Nanobody design against a SnoaL-like domain-containing protein

The target was a SnoaL-like domain-containing protein, with this sequence: MALSGDDRIAITDLINRHGHLTDRGDFDGLAELFTEDVAYDVSALGGGVLVGPAAIRDAGLALGDGNPVAHHVTNIVLDQSPDGSTHALSKGLGVMADGSVGSVTYADTLVLTPAGWRIARRVVTPRRKPLEG

Starting nanobody, numbered sequentially along the chain: QVQLVESGGGLVQAGGSLRLSCTASGYSSNILVFAWYRQAPGKERELVAAITRDGIQKYADSVKGRFTISRDNTKNTVSLQMDSLKPEDTAVYYCNALVLNIFGFNQKDFWGQGTQVTVSS

Computed backbone of the complex, before any changes:
Amino acid sequence: MALSGDDRIAITDLINRHGHLTDRGDFDGLAELFTEDVAYDVSALGGGVLVGPAAIRDAGLALGDGNPVAHHVTNIVLDQSPDGSTHALSKGLGVMADGSVGSVTYADTLVLTPAGWRIARRVVTPRRKPLEG
Amino acid sequence: QVQLVESGGGLVQAGGSLRLSCTASGYSSNILVFAWYRQAPGKERELVAAITRDGIQKYADSVKGRFTISRDNTKNTVSLQMDSLKPEDTAVYYCNALVLNIFGFNQKDFWGQGTQVTVSS
Repeated sequence: MALSGDDRIAITDLINRHGHLTDRGDFDGLAELFTEDVAYDVSALGGGVLVGPAAIRDAGLALGDGNPVAHHVTNIVLDQSPDGSTHALSKGLGVMADGSVGSVTYADTLVLTPAGWRIARRVVTPRRKPLEG
Repeated sequence: QVQLVESGGGLVQAGGSLRLSCTASGYSSNILVFAWYRQAPGKERELVAAITRDGIQKYADSVKGRFTISRDNTKNTVSLQMDSLKPEDTAVYYCNALVLNIFGFNQKDFWGQGTQVTVSS
């Protein structure tokens, strides 16, 4: 199924909501961006794979005051694989209370549900060295 | 957020043993690294031992072969078995937890209150 222009807008909005929801501490709203069986893969960070929105919410709450003061999601590029699956590549940029910043890459698999588009898998990859694949 | 509660410190004779324990409360399944640090009077806080979620261990040279760090991910507890204790091991020992940032940017350390270990000669 080819992505329509409306689908691209909806997926882009879905991914963009991540930063707004996190900034205001709305982890229940953040959890609604994902499918009930989402695989949130933080293996590159040493955290393994978090399964389900409750694990994502609990992980955010565990960090407490250590959360970024601002979460930005940028550089959203959508694509379809030959098997018809829908993917997004984006960057996460966090601004800390002390003014430091960090960046990651999000690789997302999107599915269309009766309630709309949802993230079914997210792979978080930190970028630690410049110009590295 | 994560909170850490230490136990097991005390007074022991040189050559003796102590076991320190630290239990994490809150959303503790997200602790990437537990560590023990120590600080003797007039000295800087130093790393003693660390253990990753997958069980990879690291020790300061001064404690290798005498101290063993372990963690129980089900109970979110880290322990430090201290054998063959020396007067030089006398310090306040602090539990430290490095907590997962699911957004991947920064890491946040959480610290316990510390527990005194005193090794008499």

All structures were modeled rather than measured, so every effect on binding described here is a prediction.

The first variant made two CDR3 changes, p.Leu100Met and p.Gly104Leu, and scored about level with its parent, the starting design. Met100 covered target Val42 and Leu45 just as leucine had. Leu104 reached target Pro68, Leu93 and Gly94, but the binder's Phe105 lost Pro68, so gains and losses may have canceled. Neither change was kept.

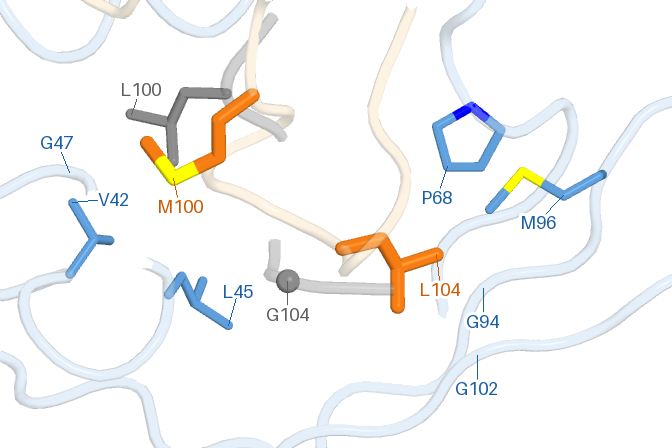
The close-up shows p.Leu100Met and p.Gly104Leu near target Val42, Leu45, Pro68 and Gly94, with old side chains gray, new ones orange and target residues blue. Each close-up shows one of several predicted models, with close polar atoms joined by dashes; the discussion ignores those that don't recur across predictions.

Pairing p.Tyr27Leu in CDR1 with p.Ile102Phe in CDR3 was computed to be highly unfavorable. In the parent, Tyr27 lay along a target helix at Asp58, Leu61 and Ala62, while Ile102 touched target Ile56 and Ala59 and hydrogen-bonded through its backbone to target Tyr40. A phenyl ring may have been too bulky there, but the variant could not be placed reliably.

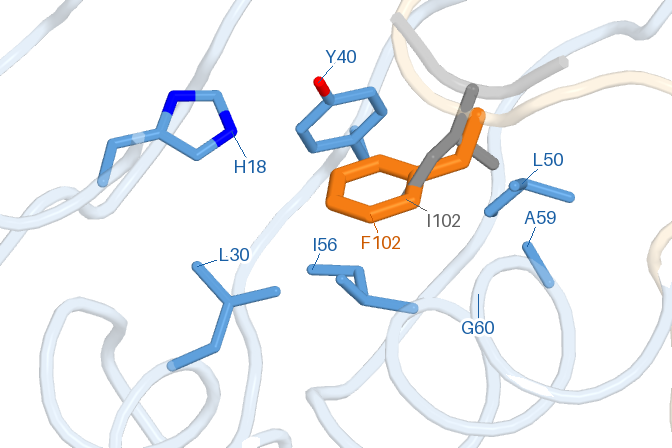
The p.Ile102Phe change is shown among target Tyr40, Leu50, Ile56 and Ala59.

A variant with p.Tyr27Trp, p.Leu32Asn, p.Gly104Thr and p.Asn106Asp was far inferior by the score. It altered side chains that had rested on the target helix, on target Gly46 (Leu32) and on target Met96 (Asn106). The model found no trustworthy binding position, leaving the cause unresolved.

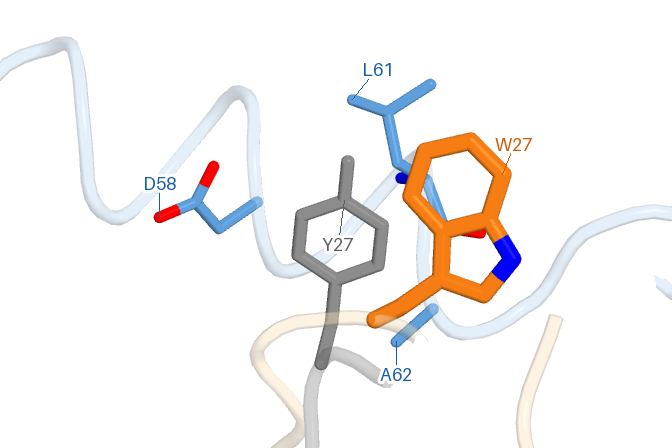
With the variant laid onto the parent's pose, p.Tyr27Trp is shown beside target Asp58, Leu61 and Ala62.

The CDR3 changes p.Phe103Thr, p.Phe105Val, p.Asn106Glu and p.Phe110Trp were together computed to be unfavorable. Phe103 had sat among target His18, Thr22, Leu30 and His71, Phe105 across the target's strands, and Phe110 on target Leu63. Threonine would fill much less of the Phe103 site, although the complex was too uncertain to test that explanation.

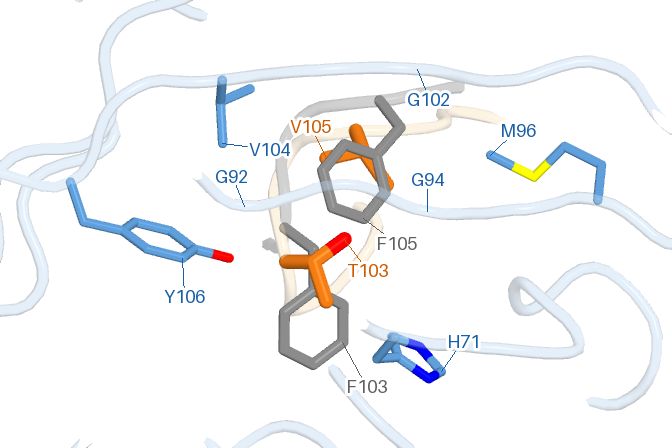
The p.Phe103Thr and p.Phe105Val changes are shown near target His71, Gly94, Met96 and Val104.

On its own, p.Asn101Ser in CDR3 was superior by the score, and this variant became the parent. Asparagine had pressed against target Leu63, which serine only grazed, and the neighboring Ile102 gained target Gly60. A smaller side chain may have let the loop settle against the helix, despite lost contacts such as the hydrogen bond from framework Gln1 to target Asp65.

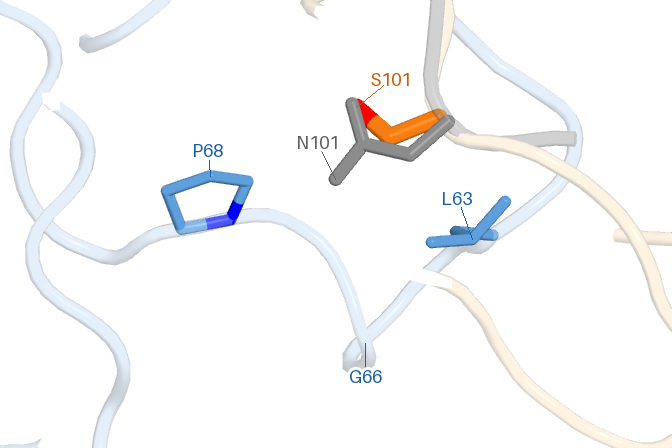
The p.Asn101Ser change is shown with target Leu63, Gly66 and Pro68.

Adding p.Gly104Thr and p.Lys108Tyr in CDR3 was computed to be favorable, and both were carried forward. Threonine reached target Pro68 and Met96, where glycine had offered almost no contact. Tyr108 stayed on target Leu63, plausibly a better partner for a ring than for lysine. In CDR1, Ser29 gained a hydrogen bond to target Asp58, and Asn30 one to the backbone of target Ala55. The two changes' contributions could not be separated.

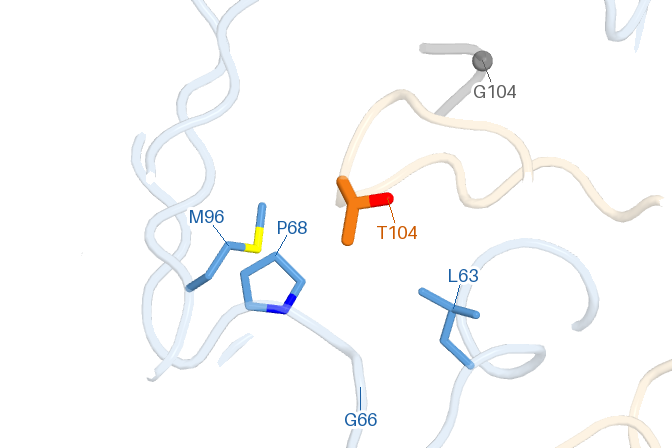
With the old binder laid onto the new pose, p.Gly104Thr is shown near target Pro68 and Met96.

The combination of p.Tyr27Asn, p.Asn30Trp, p.Leu32Asn and p.Ile102Val proved far inferior by the score. Trp30 traded the Ala55 hydrogen bond for packing on target Leu50, Ala55 and Ala59, and Asn27 hardly reached the helix. The shorter Val102 lost target Ile56 and Gly60. New hydrogen bonds from Asn32 and Val102 to the target backbone apparently did not compensate.

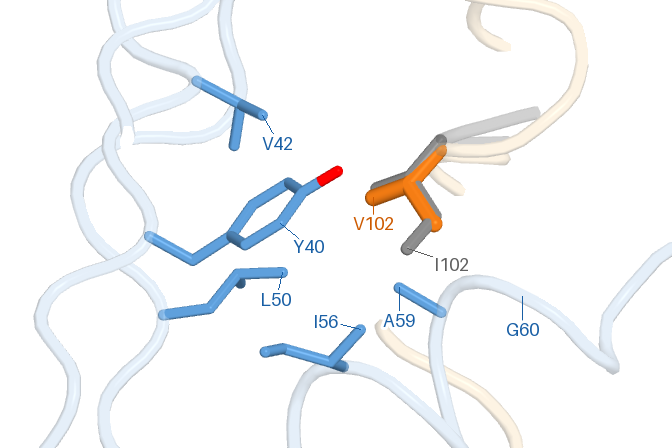
The p.Ile102Val change is shown among target Tyr40, Ile56, Ala59 and Gly60.

The single change p.Leu32Ile was computed to be about neutral and was not kept. Leucine had rested on the target loop at Gly46 and Gly47, while isoleucine merely brushed it, suggesting that this packing contributed little.

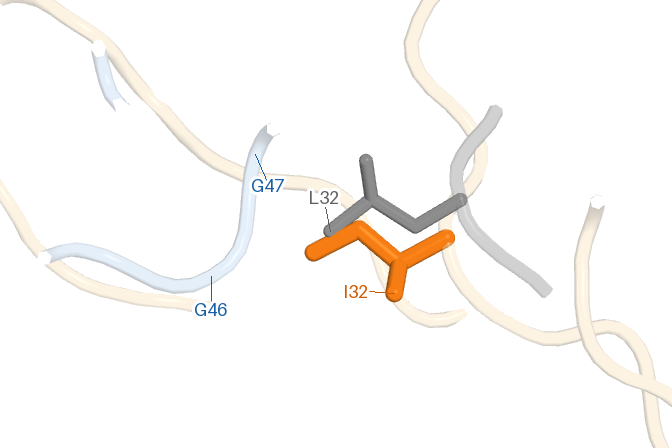
The p.Leu32Ile change is shown beside target Gly46 and Gly47.

With p.Asn30Phe, p.Phe34Tyr, p.Leu98Gly and p.Gln107Ser, the design was inferior to the parent by the score. Phe30 lay on target Gly47, Leu50 and Ala59 but could not make asparagine's side-chain hydrogen bond, and Ser107 lost glutamine's bond to the backbone of target Leu45. Binder positions 34 and 98 had no consistent target contact before or after, so any effect there was probably indirect.

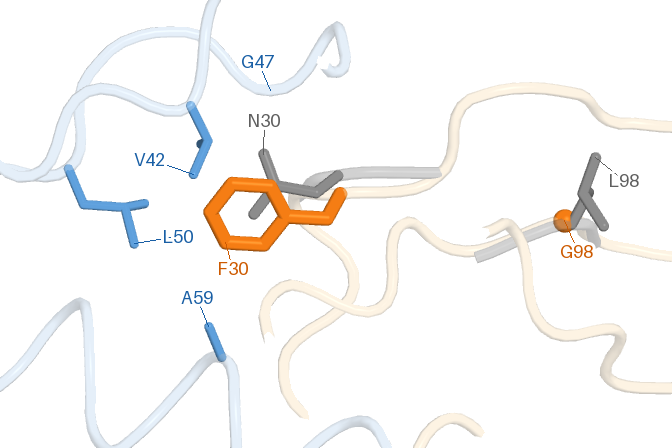
With the old binder laid onto the new pose, p.Asn30Phe and p.Leu98Gly are shown with target Val42, Gly47, Leu50 and Ala59.

Introducing p.Tyr27Pro left the score essentially unchanged, and the parent stayed. Proline kept tyrosine's contacts with target Asp58 and Leu61 and added Ala62, so an aromatic ring seemed dispensable at this position.

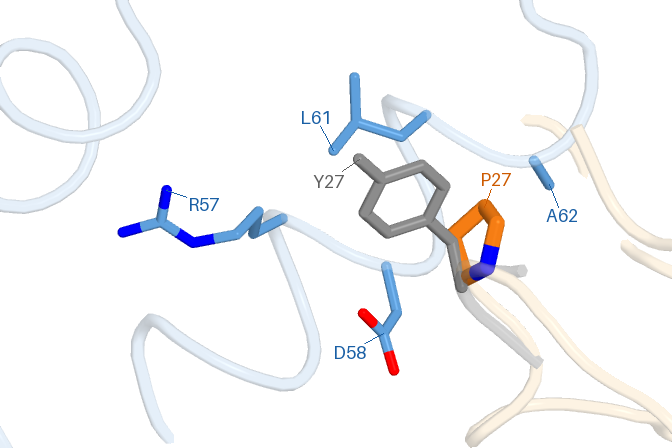
The p.Tyr27Pro change is shown against target Asp58, Leu61 and Ala62.

Together, p.Tyr27Trp, p.Arg53Trp, p.Ile102Glu and p.Tyr108Met were computed to be strongly unfavorable. Arg53 in CDR2 had hydrogen-bonded to the backbone of target Gly47, and Ile102 had occupied a largely nonpolar site by target Tyr40 and Ile56. Burying a carboxylate there would likely be costly, but no dependable pose emerged to confirm this.

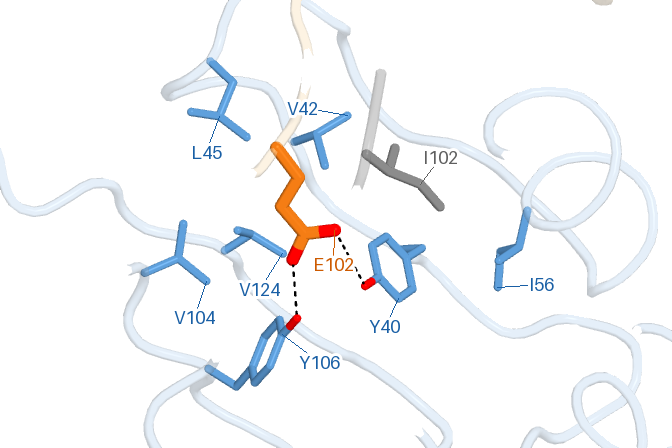
The p.Ile102Glu change is shown with target Tyr40, Val42, Leu45 and Ile56.

The CDR1 pair p.Asn30Phe and p.Leu32Val was far inferior by the score. Phe30 spread over target Leu50, Ala55, Asp58 and Ala59, while Val32 kept only target Gly46. The hydrogen bonds from binder positions 29, 30 and 53 all disappeared, suggesting that extra nonpolar contact was a poor exchange for them.

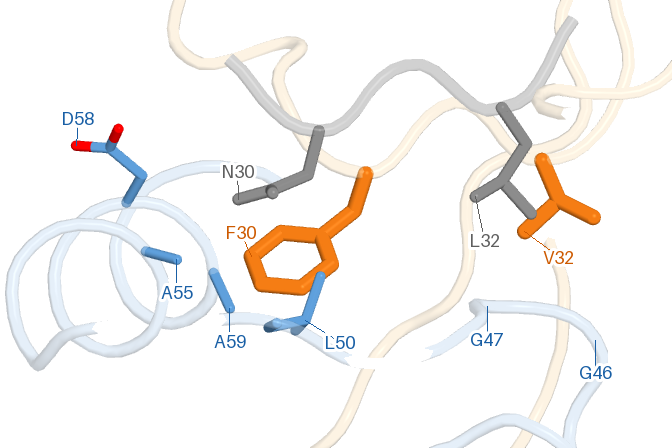
The p.Asn30Phe and p.Leu32Val changes are shown near target Gly46, Leu50, Ala55 and Ala59.

Combining p.Leu32Val with p.Phe105Gly was computed to be favorable, giving a new parent. Val32 again touched only target Gly46. Phe105 had covered target Leu45, Gly92 and Gly102 through Val104, and glycine gave up nearly all of this. The binder shifted, however: Gln1 formed hydrogen bonds to the backbone of target Leu61 and Asp65, and Asn30 moved from target Ala55 to Ala59. Removing the ring may have allowed a better overall seating. The result also pointed to Phe30 as the previous variant's likelier problem.

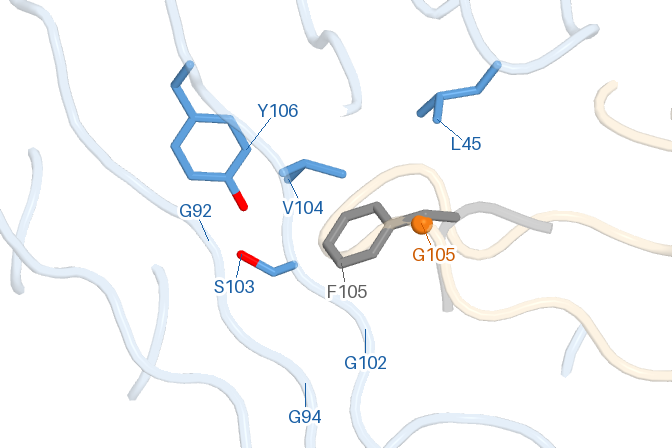
The p.Phe105Gly change is shown with target Leu45, Gly92, Gly102 and Val104.

A variant carrying p.Tyr27Asn, p.Ser28Tyr, p.Ser29Pro and p.Thr104Val was superior by the score and replaced the parent. Asn27 left the interface, but Tyr28 took up the helix face at target Asp58, Leu61 and Ala62, and Pro29 met target Leu50, Asp58 and Ala59. Both serines had made only glancing contact. Val104 lost threonine's backbone hydrogen bond to target Ser103, kept target Leu93 and Gly94, and added Pro68 and Gly102. Broader nonpolar packing by both loops plausibly explained the shared gain.

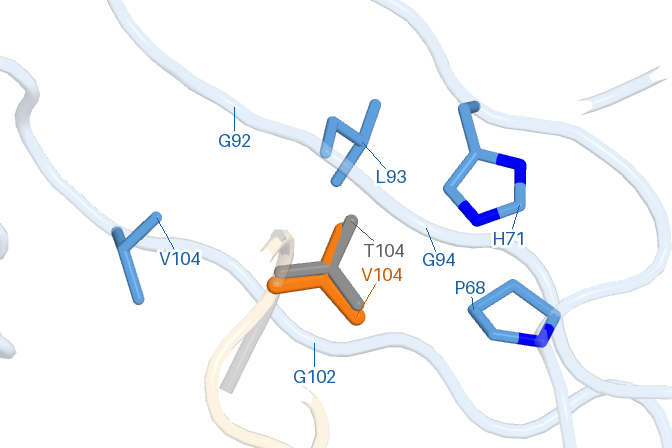
The p.Thr104Val change is shown among target Pro68, Leu93, Gly94 and Gly102.

Making p.Pro29Leu and p.Arg53Ser was computed to be very unfavorable. Leu29 lost all of proline's packing, and the adjacent Tyr28 slipped off target Leu61 and Ala62. Ser53 no longer reached the backbone of target Gly47. Proline's rigidity may have held CDR1 in place, though the loss of arginine could also have mattered.

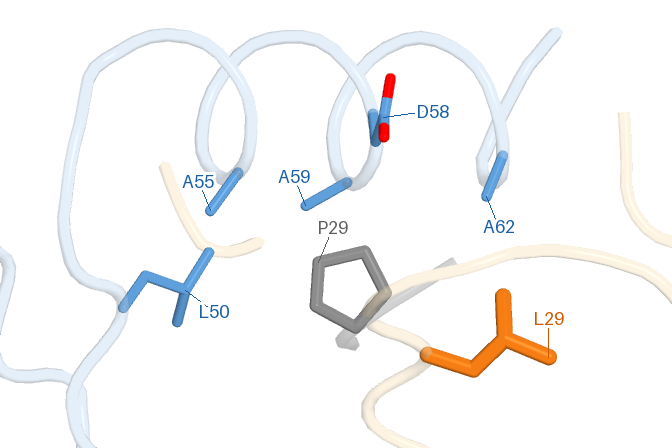
The p.Pro29Leu change is shown near target Leu50, Asp58, Ala59 and Ala62.

The changes p.Tyr28Asn and p.Leu100Ser gave a design inferior by the score. Asn28 only skimmed the helix, Pro29 lost its contacts too, and Ser100 largely withdrew from target Val42 and Leu45. Small polar side chains seemed unable to cover these mostly nonpolar patches.

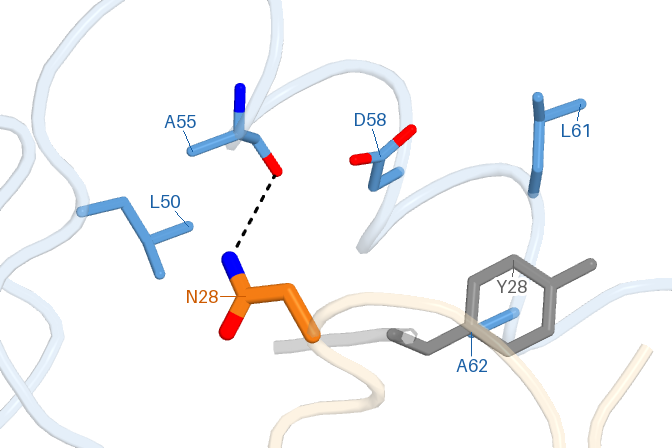
The p.Tyr28Asn change is shown beside target Asp58, Leu61 and Ala62.

Reverting one position with p.Gly105Phe was computed to be highly unfavorable. The ring touched target Leu45, Gly102 and Pro126, more than glycine had, but Arg53 lost its hydrogen bond to target Gly47. This isolated change showed that the parent's context favored glycine, perhaps because the ring disturbed the binder's seating.

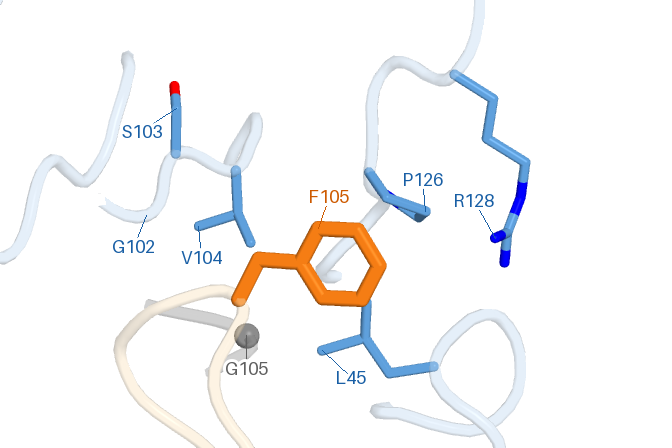
The p.Gly105Phe change is shown near target Leu45, Gly102 and Pro126.

A variant with p.Ser101Phe and p.Phe110Tyr was far inferior by the score. Phe101 pressed on target Leu63, while Tyr110 mostly lost phenylalanine's contact with it. The binder's Gln1 and Val2 also lost contacts with target Ala62, Gly64 and Asp65. Bulk at position 101 may have pushed the binder off the helix end, consistent with the earlier benefit of serine.

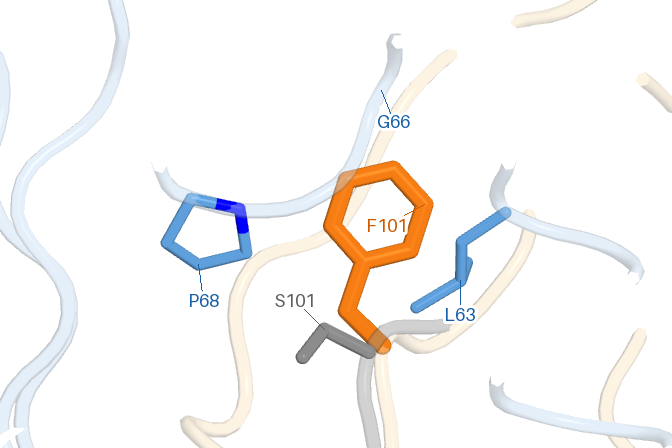
The p.Ser101Phe change is shown with target Leu63, Gly66 and Pro68.

The best design was the variant that introduced Tyr28 and Pro29. It was far superior to the start by the score, with a confidently predicted interface, and carried p.Tyr27Asn, p.Ser28Tyr, p.Ser29Pro, p.Leu32Val, p.Asn101Ser, p.Gly104Val, p.Phe105Gly and p.Lys108Tyr.

Final sequence: QVQLVESGGGLVQAGGSLRLSCTASGNYPNIVVFAWYRQAPGKERELVAAITRDGIQKYADSVKGRFTISRDNTKNTVSLQMDSLKPEDTAVYYCNALVLSIFVGNQYDFWGQGTQVTVSS

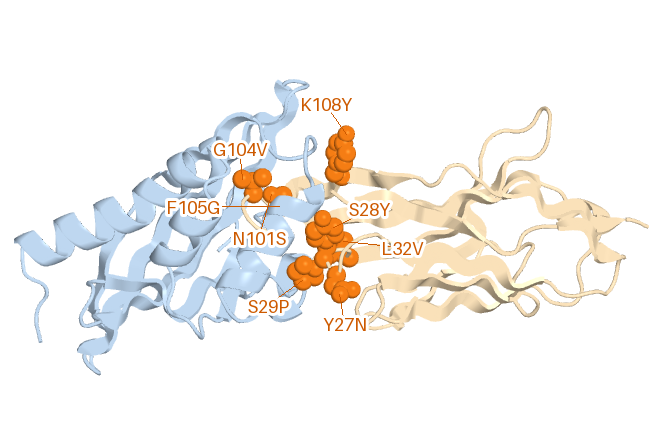
The whole final complex is shown with the target pale blue, the binder pale orange and side chains that differ from the start as orange spheres.

For this target, the predictions favored a CDR3 with nonpolar side chains at specific sites: Leu100 on target Val42 and Leu45, Ile102 among target Tyr40, Leu50 and Ile56, Phe103 among target His18, Thr22, Phe27, Leu30 and His71, and Val104 by target Pro68 and Leu93. Between these, they favored a small residue at binder position 101 and glycine at 105. The target helix from Asp58 to Leu63 was best covered by the binder's Tyr28, Pro29, Val99 and Phe110, with Gln1, Val2, Asn30 and Arg53 hydrogen-bonding to the target backbone. Binder positions 27 and 32 were more tolerant.

The predictions argued against restoring phenylalanine at binder position 105. They also disfavored aromatic rings at 30 or 101, replacement of Ile102 or Arg53, and small polar residues at 28, 100 or 103, although those were tested only alongside other changes.